Biochemist: The target is a Pseudomonas antitoxin of the TIGR02293 family, and the binder is a 69-residue minibinder.

Target: MSSSRQAQQFCSDSSSPLEALLNGREAASGSYSVYKLVESLTFDDLARMARAADESRESQMVAAVLGVSPSTVRRRFKHPGKLLNPDQGGRALRFSQVLTKAQDILGDRLTASRWFFEPAIGLGGEAPARLLLNPFGYELVVDLMTRIEYGVYH

Starting design: NDDDDSDWSEEKIKKMLYNNEQRYFLMHRLRKKIKKSGGKDSDKKYKALLKLLDENPEEAVKEIKKALQ

In silico complex, binder last:
């Protein structure tokens, strides 16, 4: 009875987007492990990550990762076990990592989600979600989060 | 250049909240300050301030100022 995982999961609204994406998989600890992880991600993993971040934006977030419209996601999400292609898997991982860190910094799931989709002056007027479609954009988003967490702001 | 713990005016807080980027800097500072105060309900206090900010921004500014002092 005590320390049962089901009892611990009873209060599960604290699951991070990264934890939701991984779904019990161990965190990758090297470049090859990350590569193999990304190749294992499914549409269902992505949907679960999106719900953990913000249920009201699930379609929007899934659509951004898949590279399709939100209405297409709602109409055509019929193969939850299908693998993401490598680009989609990489975007899913980047989204989950950034959203998890943002939740840690901002202390609120929905606040992090709003930040994620809002244009930012420090990102040249682009939203974090937009820049994460490109690996070079990831570094810019990480730099912004570092400034929020540790920097001095006028 | 106001990164030290100088006095927080309601006008400064309001200005930061209405700037889409400065808002998040302020929110992080607020959260850290509430956690550093060490109360057993620090997360609840922070979440209550976020809810108040959505519901009554003018009152929220006053409460944020108190929390940052």
């Amino acid at each position: 009875m005590s320390s049962s995982r089901q009892a611990q999961q009873f209060c599960s609204d604290s699951s991070s987007p990264l934890e939701a994406l991984l779904n019990g998989r161990e965190a990758a600890s090297g470049s090859y492990s990350v590569y193999k992880l990304v190749e294992s991600l499914t549409f269902d993993d992505l949907a679960r990550m999106a719900r953990a971040a913000d249920e009201s934006r699930e379609s929007q977030m899934v659509a951004a990762v898949l590279g399709v419209s939100p209405s297409t996601v709602r109409r055509r999400f019929k193969h939850p076990g299908k693998l993401l292609n490598p680009d989609q898997g990489g975007r899913a991982l980047r989204f989950s990592q950034v959203l998890t860190k943002a939740q840690d910094i901002l202390g609120d799931r929905l606040t992090a989600s709003r930040w994620f989709f809002e244009p930012a002056i420090g990102l040249g007027g682009e939203a974090p979600a937009r820049l994460l479609l490109n690996p070079f954009g990831y570094e810019l988003v990480v730099d912004l989060m570092t400034r929020i967490e540790y920097g001095v702001y006028h | 250049n106001d990164d030290d713990d100088s006095d927080w005016s309601e006008e400064k807080i309001k200005k930061m909240l209405y700037n889409n980027e400065q808002r998040y800097f302020l929110m992080h500072r607020l959260r850290k300050k509430i956690k550093k105060s060490g109360g057993k309900d620090s997360d609840k206090k922070y979440k209550a301030l976020l809810k108040l900010l959505d519901e009554n921004p003018e009152e929220a500014v006053k409460e944020i100022k108190k929390a940052l002092q």

How does it sit?

Structural biologist: On its second and third helices. Binder Tyr24 lies against target Leu106, Thr111 and Trp115 and hydrogen-bonds to Glu118, which also forms a salt bridge with binder Arg23. Binder His28 rests on target Ile105, Ile148 and Glu149, while the third helix covers target Leu106 through Asp108. All the structures and outcomes here are computed, not measured.

Biochemist: Is R23H/Y24R predicted to weaken or strengthen the binder's grip?

Structural biologist: Weaken it greatly, and no reliable pose emerges. The variant gives up Arg23's salt bridge to target Glu118 and puts a charge where Tyr24's ring meets a largely nonpolar patch. Either could be responsible.

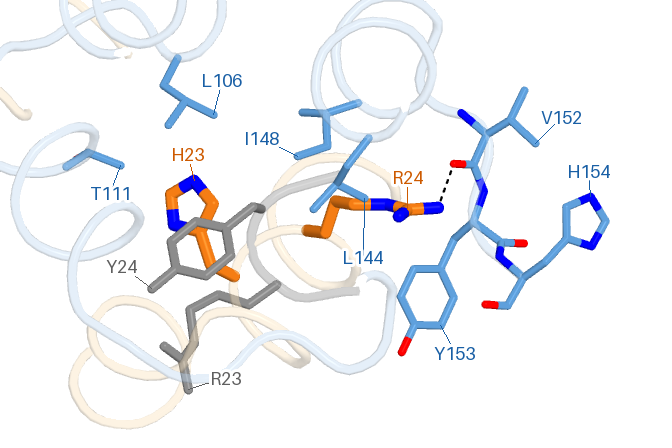
R23H/Y24R near target Leu106, Thr111 and Ile148, with old side chains gray, new ones orange and target residues blue. These views use one predicted model apiece and draw its polar contacts as dashes; a bond that most other predictions lack is treated as absent in the text.

Biochemist: Does D5G bring stronger predicted binding than the running best?

Structural biologist: No, it about matches the starting design, which we keep. Neither aspartate nor glycine at this loop position holds on to the target. Binder Gln22 gains a hydrogen bond to target Tyr153, without evident benefit.

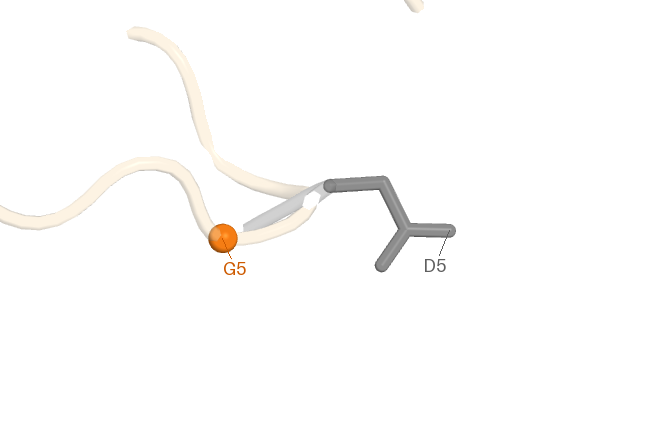
D5G, with the old binder laid onto the new pose and no target residue close enough to draw.

Biochemist: Is the binder improved by Y46A/L50K?

Structural biologist: It appears not; predicted binding is far worse, with no dependable pose. Tyr46 covers target Leu106 and Gly107 and hydrogen-bonds to the Leu106 backbone, which alanine cannot do. Leu50's packing against target Asp108 is altered too, so the blame can't be divided.

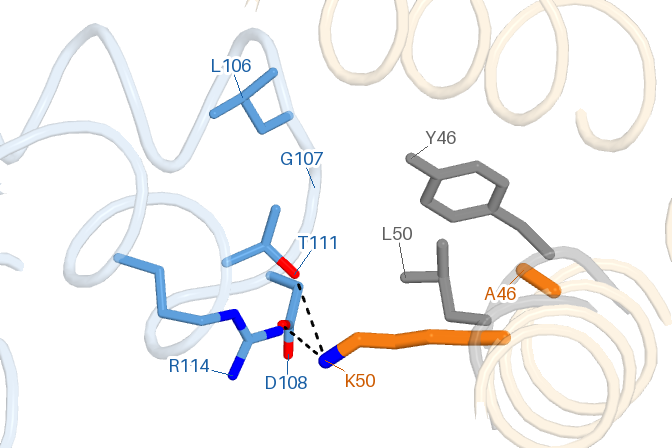
Y46A/L50K beside target Leu106, Gly107 and Asp108.

Biochemist: Should I expect R31Y to boost binding?

Structural biologist: Yes, a large boost is predicted, and this becomes the running best. Arg31 hydrogen-bonds to the target's Asp104 backbone and touches Gly107. Tyrosine gives up that bond but lies against both Leu106 and Gly107. A flat ring probably covers this surface better than a flexible, charged chain.

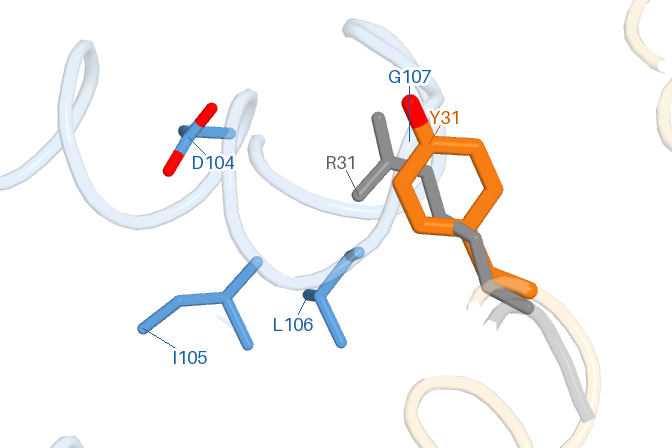
R31Y with target Asp104, Ile105, Leu106 and Gly107.

Biochemist: Weaker or stronger in the model: the binder with E21D/F25I?

Structural biologist: Stronger, and both mutations carry forward. Glu21 touches target Leu144 and hydrogen-bonds to the Gly122 backbone. The shorter aspartate nestles against Ala120 and Ile121, bonding to the backbones of Ile121 and Gly122. Ile25 keeps Phe25's contacts with target Gly151 and Tyr153, trading Val152 for Ile148. This pair alone can't tell us which mutation matters.

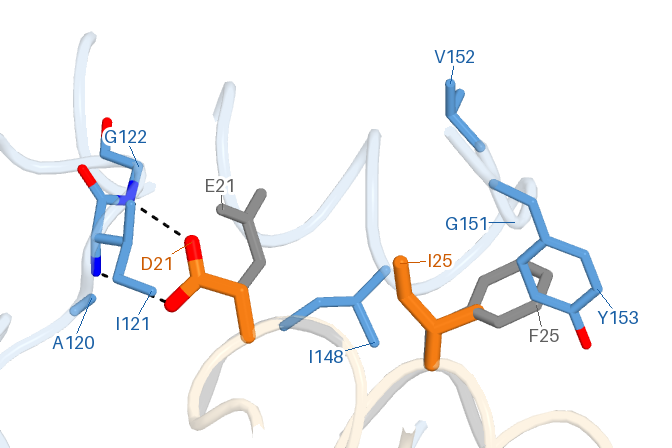
E21D/F25I with target Ile121, Gly122, Ile148 and Tyr153.

Biochemist: How does I25Y stack up against the running best?

Structural biologist: Roughly level in the predictions, so isoleucine stays. Tyrosine touches the same target residues, Ile148, Gly151 and Tyr153, and adds a hydrogen bond to the Gly151 backbone that brings no apparent advantage.

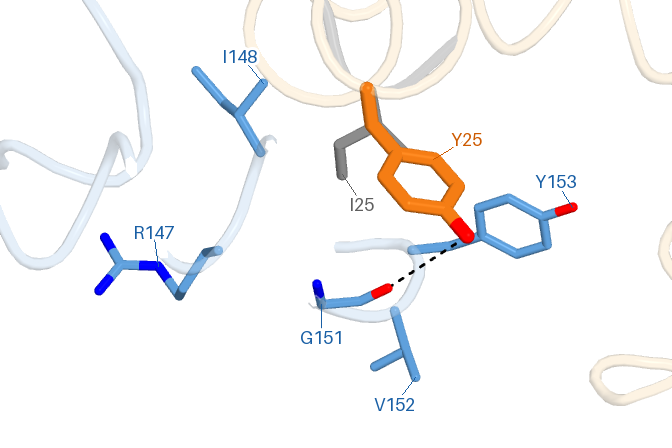
I25Y against target Ile148, Gly151 and Tyr153.

Biochemist: What does D21N/Y46Q do to the modelled grip?

Structural biologist: It weakens it sharply, leaving the pose uncertain. Asparagine removes the charge from Asp21, which bonds to the backbone of the target's Ile121 and Gly122, and glutamine removes the ring covering target Leu106 and Gly107. Both variants lacking Tyr46 fare badly, though each carries another mutation.

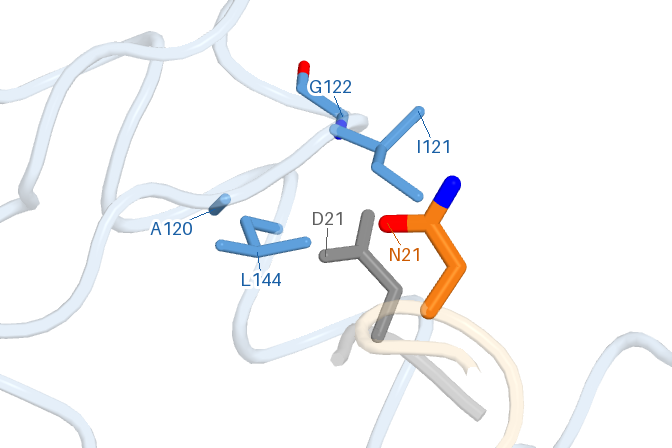
D21N laid onto the earlier pose, near target Ala120, Ile121 and Gly122.

Biochemist: Does I25F give tighter computed binding than the running best?

Structural biologist: No, about the same, and we keep Ile25. Phenylalanine retains target Ile148 and Tyr153 but loses Gly151. Since restoring the original residue costs little, the earlier gain probably comes from E21D and its closer fit to the target loop.

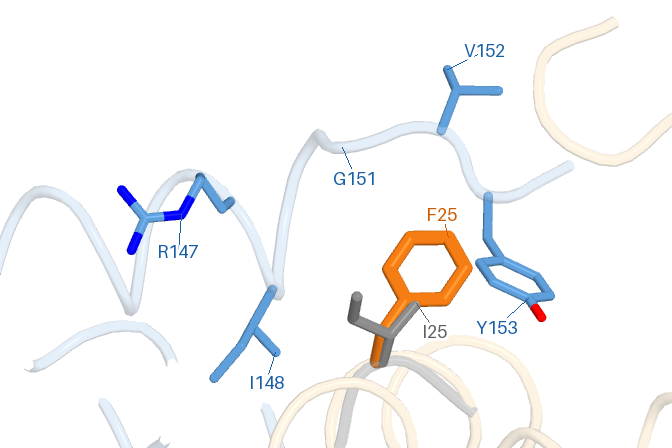
I25F beside target Ile148, Gly151 and Tyr153.

Biochemist: Does D43V improve the binder?

Structural biologist: It appears so; predicted binding is stronger, making this the running best. Asp43 has no lasting contact, whereas valine rests on target Phe10. Binder Tyr31 and Lys35 now reach Phe10 as well, and Tyr31 adds Ile105. Replacing a charge with a nonpolar group plausibly lets that ring settle against the binder.

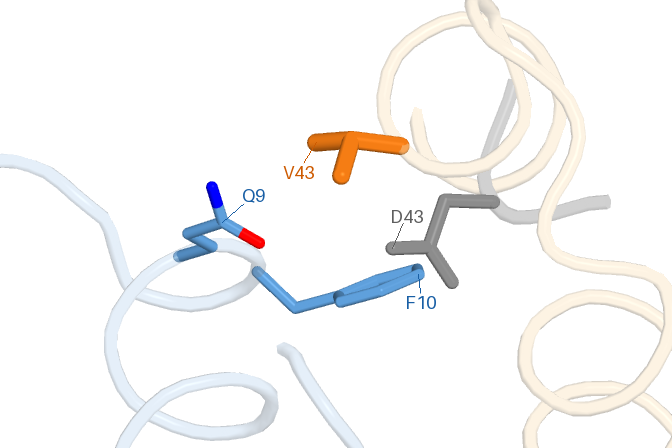
D43V with target Gln9 and Phe10.

Biochemist: Should I expect a boost from N19Y?

Structural biologist: No, expect a steep decline. Asn19 only grazes target Ile121, and tyrosine finds no stable partner. Elsewhere, binder Tyr31 and Lys35 lose target Phe10, and Tyr31 loses Ile105. The local contacts don't explain that distant effect.

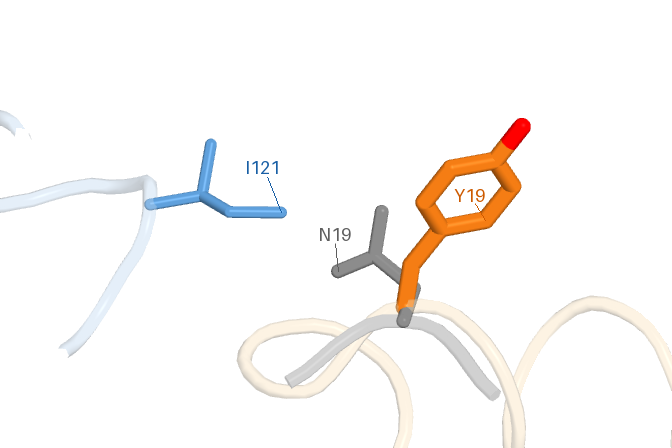
N19Y near target Ile121.

Biochemist: Is the binder with I25Y/K32E predicted to be weaker or stronger?

Structural biologist: Much weaker, with no trustworthy pose. In the running best, Ile25 now touches just target Tyr153, and Lys32 has no persistent contact. The variant enlarges one and reverses the other's charge, but the contacts don't account for so large a loss.

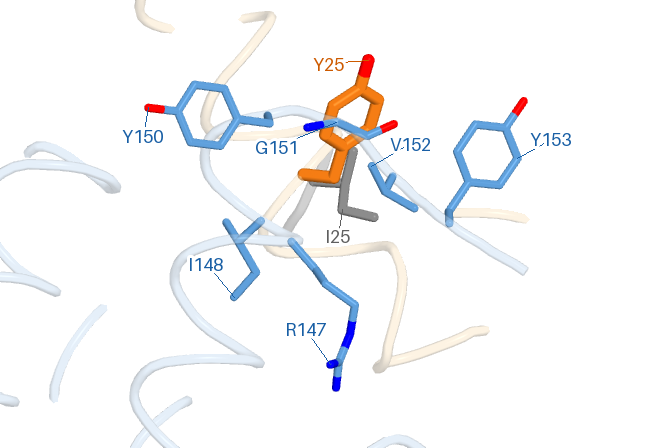
I25Y laid onto the earlier pose, near target Ile148, Gly151 and Tyr153.

Biochemist: Where does I25Y/S37T stand against the running best?

Structural biologist: Behind it, by prediction. Tyr25 keeps target Tyr153 and adds packing and a backbone hydrogen bond at Gly151. Binder position 37, on the second helix, stays clear of the target as either serine or threonine. The extra contacts don't translate into a better design.

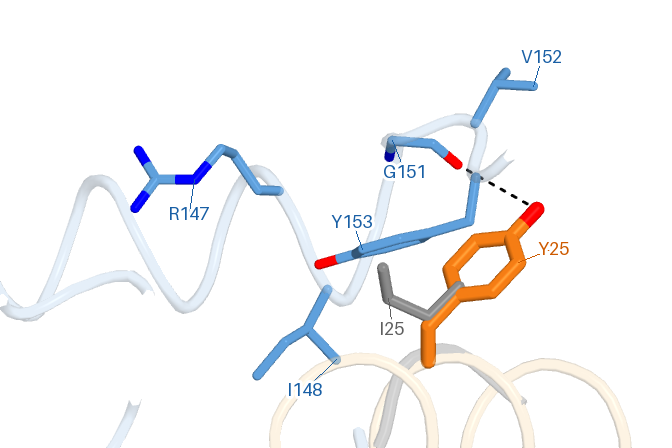
I25Y with target Gly151, Val152 and Tyr153.

Biochemist: Does N20R/V43P loosen or tighten the predicted grip?

Structural biologist: Neither, so the running best stands. Arginine loses Asn20's hydrogen bond to the target's Pro119 backbone and merely brushes Pro119 and Ile121. Proline keeps target Phe10 and adds Gln9. Binder Ile34 also reaches Phe10, while Lys47 loses its bond to the Gly107 backbone. Gains and losses may cancel.

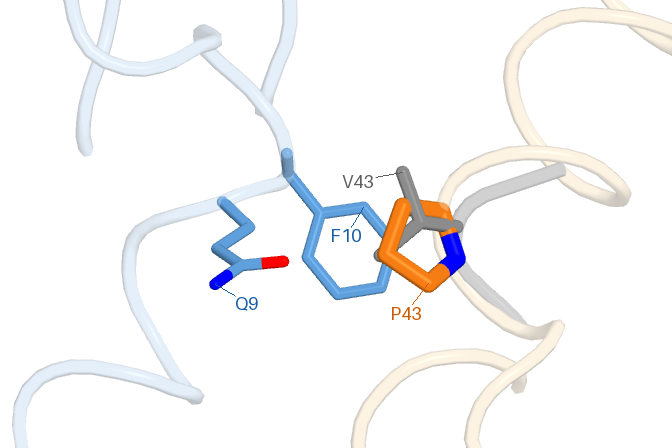
V43P beside target Gln9 and Phe10.

Biochemist: Does D5G/K32E bring about stronger binding in the model?

Structural biologist: No, predicted binding weakens greatly and the pose becomes unreliable. Neither Asp5 nor Lys32 steadily touches the target. D5G alone is harmless in the starting design, so suspicion falls on K32E.

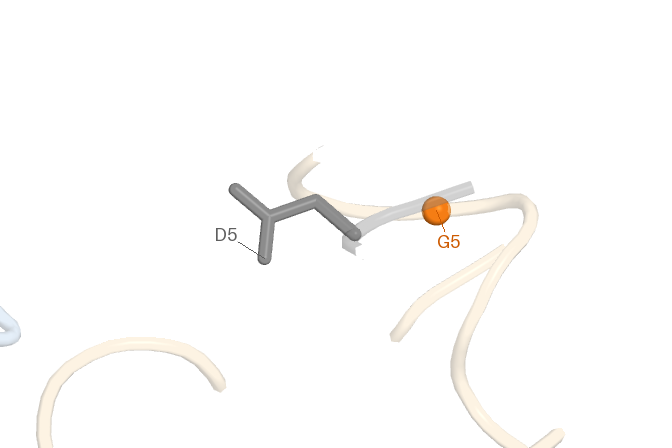
D5G laid onto the earlier pose, with no target residue close enough to draw.

Biochemist: Is the current running best improved by I25Y alone?

Structural biologist: It appears not; predicted binding worsens. Tyrosine adds target Gly151 to the Tyr153 contact, with no hydrogen bond this time. The same mutation is neutral before D43V, so its effect seems to depend on the rest of the interface. It could also account for the I25Y/S37T loss.

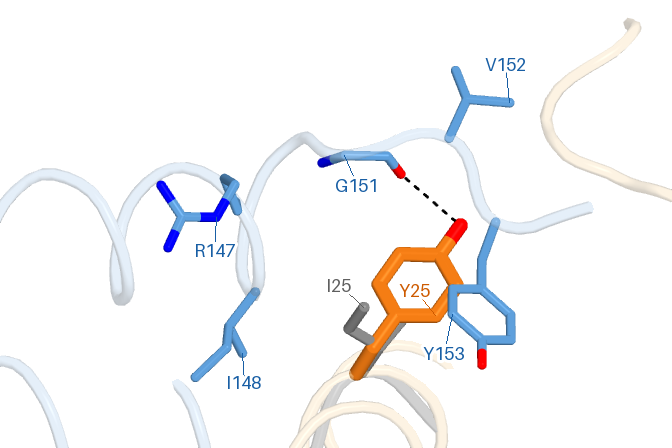
I25Y near target Ile148, Gly151 and Tyr153.

Biochemist: Should I expect K32E/S37T to help binding?

Structural biologist: No, expect a large decline. Neither position holds the target before or after, yet the pose shifts. Binder Arg23 loses its salt bridge to Glu118, and His28 and Lys47 lose their bonds to the backbones of target Glu149 and Gly107. Every variant containing K32E fares very badly, perhaps through longer-range electrostatics, though it never appears alone.

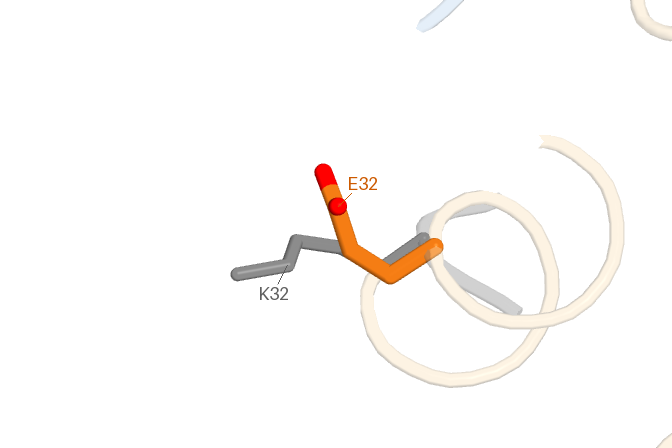
K32E, with the old binder laid onto the new pose and no target residue close enough to draw.

Biochemist: Weaker or stronger, as modelled: D21W/Y24I?

Structural biologist: Far weaker, and no convincing pose is found. Tryptophan is much bulkier than Asp21 and can't mimic its carboxylate against the target's Ile121 and Gly122 backbone. Isoleucine lacks both Tyr24's ring and the hydroxyl for bonding to target Glu118. Either loss might suffice.

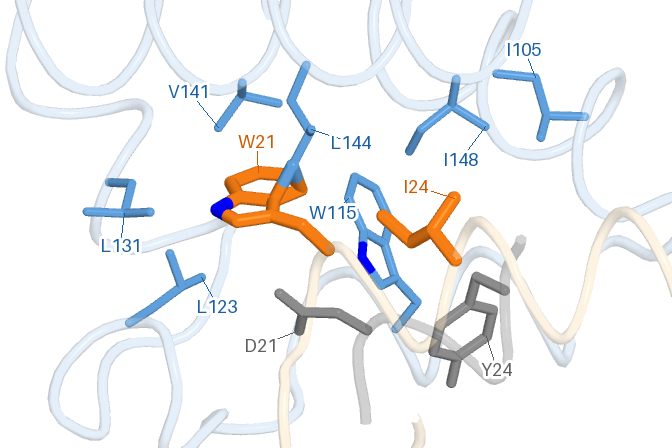
D21W/Y24I among target Trp115, Leu144 and Ile148.

Biochemist: How does Y24H compare with the running best?

Structural biologist: Far behind it in predicted binding. Histidine keeps the hydrogen bond to target Glu118 and the contacts with Trp115 and Ile148, but loses Leu106 and Thr111. That suggests the hydrogen bond isn't enough, and the site needs tyrosine's larger, less polar ring.

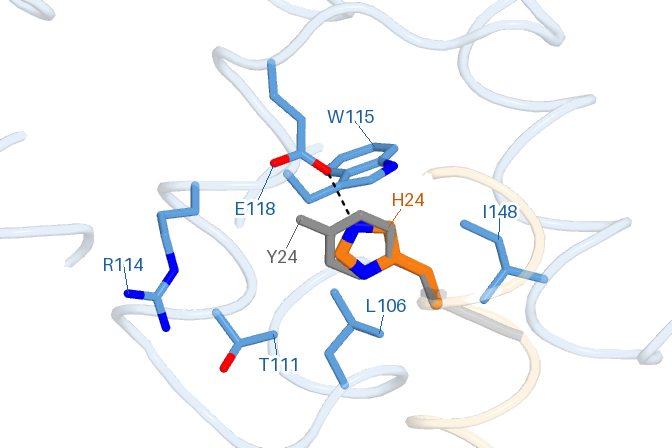
Y24H with target Leu106, Thr111, Trp115, Glu118 and Ile148.

Biochemist: Is L50F predicted to weaken or strengthen the grip?

Structural biologist: Weaken it considerably. Phenylalanine keeps Leu50's contact with target Asp108 and adds Thr111, and binder Lys47 also packs against Asp108. But binder Tyr31 and Val43 lose target Phe10, and Tyr31 loses Ile105. The bulkier ring may nudge the helices out of their fit.

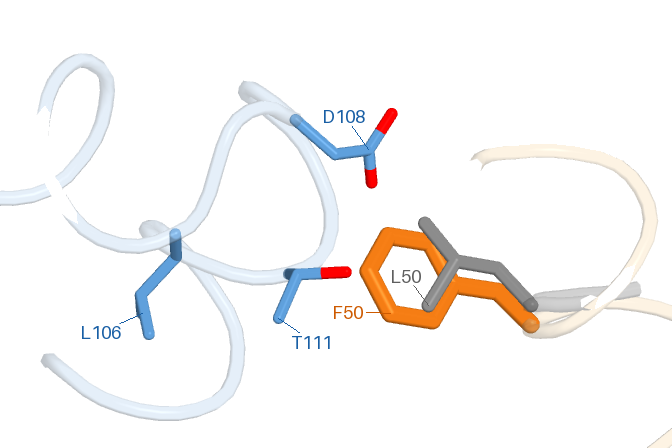
L50F beside target Leu106, Asp108 and Thr111.

Biochemist: Which design is best overall?

Structural biologist: The one carrying E21D/F25I/R31Y/D43V. Its modelled interface is confident, and it is predicted to bind far better than the start.

Final design: NDDDDSDWSEEKIKKMLYNNDQRYILMHRLYKKIKKSGGKDSVKKYKALLKLLDENPEEAVKEIKKALQ

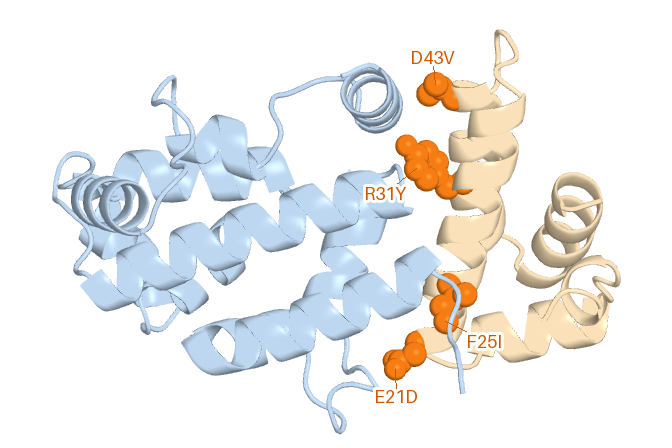
The whole final complex, with the target pale blue, the binder pale orange and the side chains that differ from the start as orange spheres.

Biochemist: So what does this target want from a binder?

Structural biologist: The predictions favor tyrosines around target Leu106: binder Tyr24 reaching Trp115 and Glu118, Tyr31 lying across Ile105 to Gly107, and probably Tyr46. They favor a small nonpolar residue at binder position 43 against target Phe10, and a short aspartate at 21 for the backbone of target Ile121 and Gly122. Isoleucine suits position 25, beside target Tyr153. Binder His28 bonds to the target backbone, and Arg23, Lys47 and Asp54 pair with target Glu118, Asp108 and Arg114, though none of these is varied alone.

They argue against a smaller ring at binder position 24, phenylalanine at 50, tyrosine at 19 or, in the final design, at 25, and probably glutamate at 32. An added local contact is worth little in these models if the packing around target Phe10 is lost.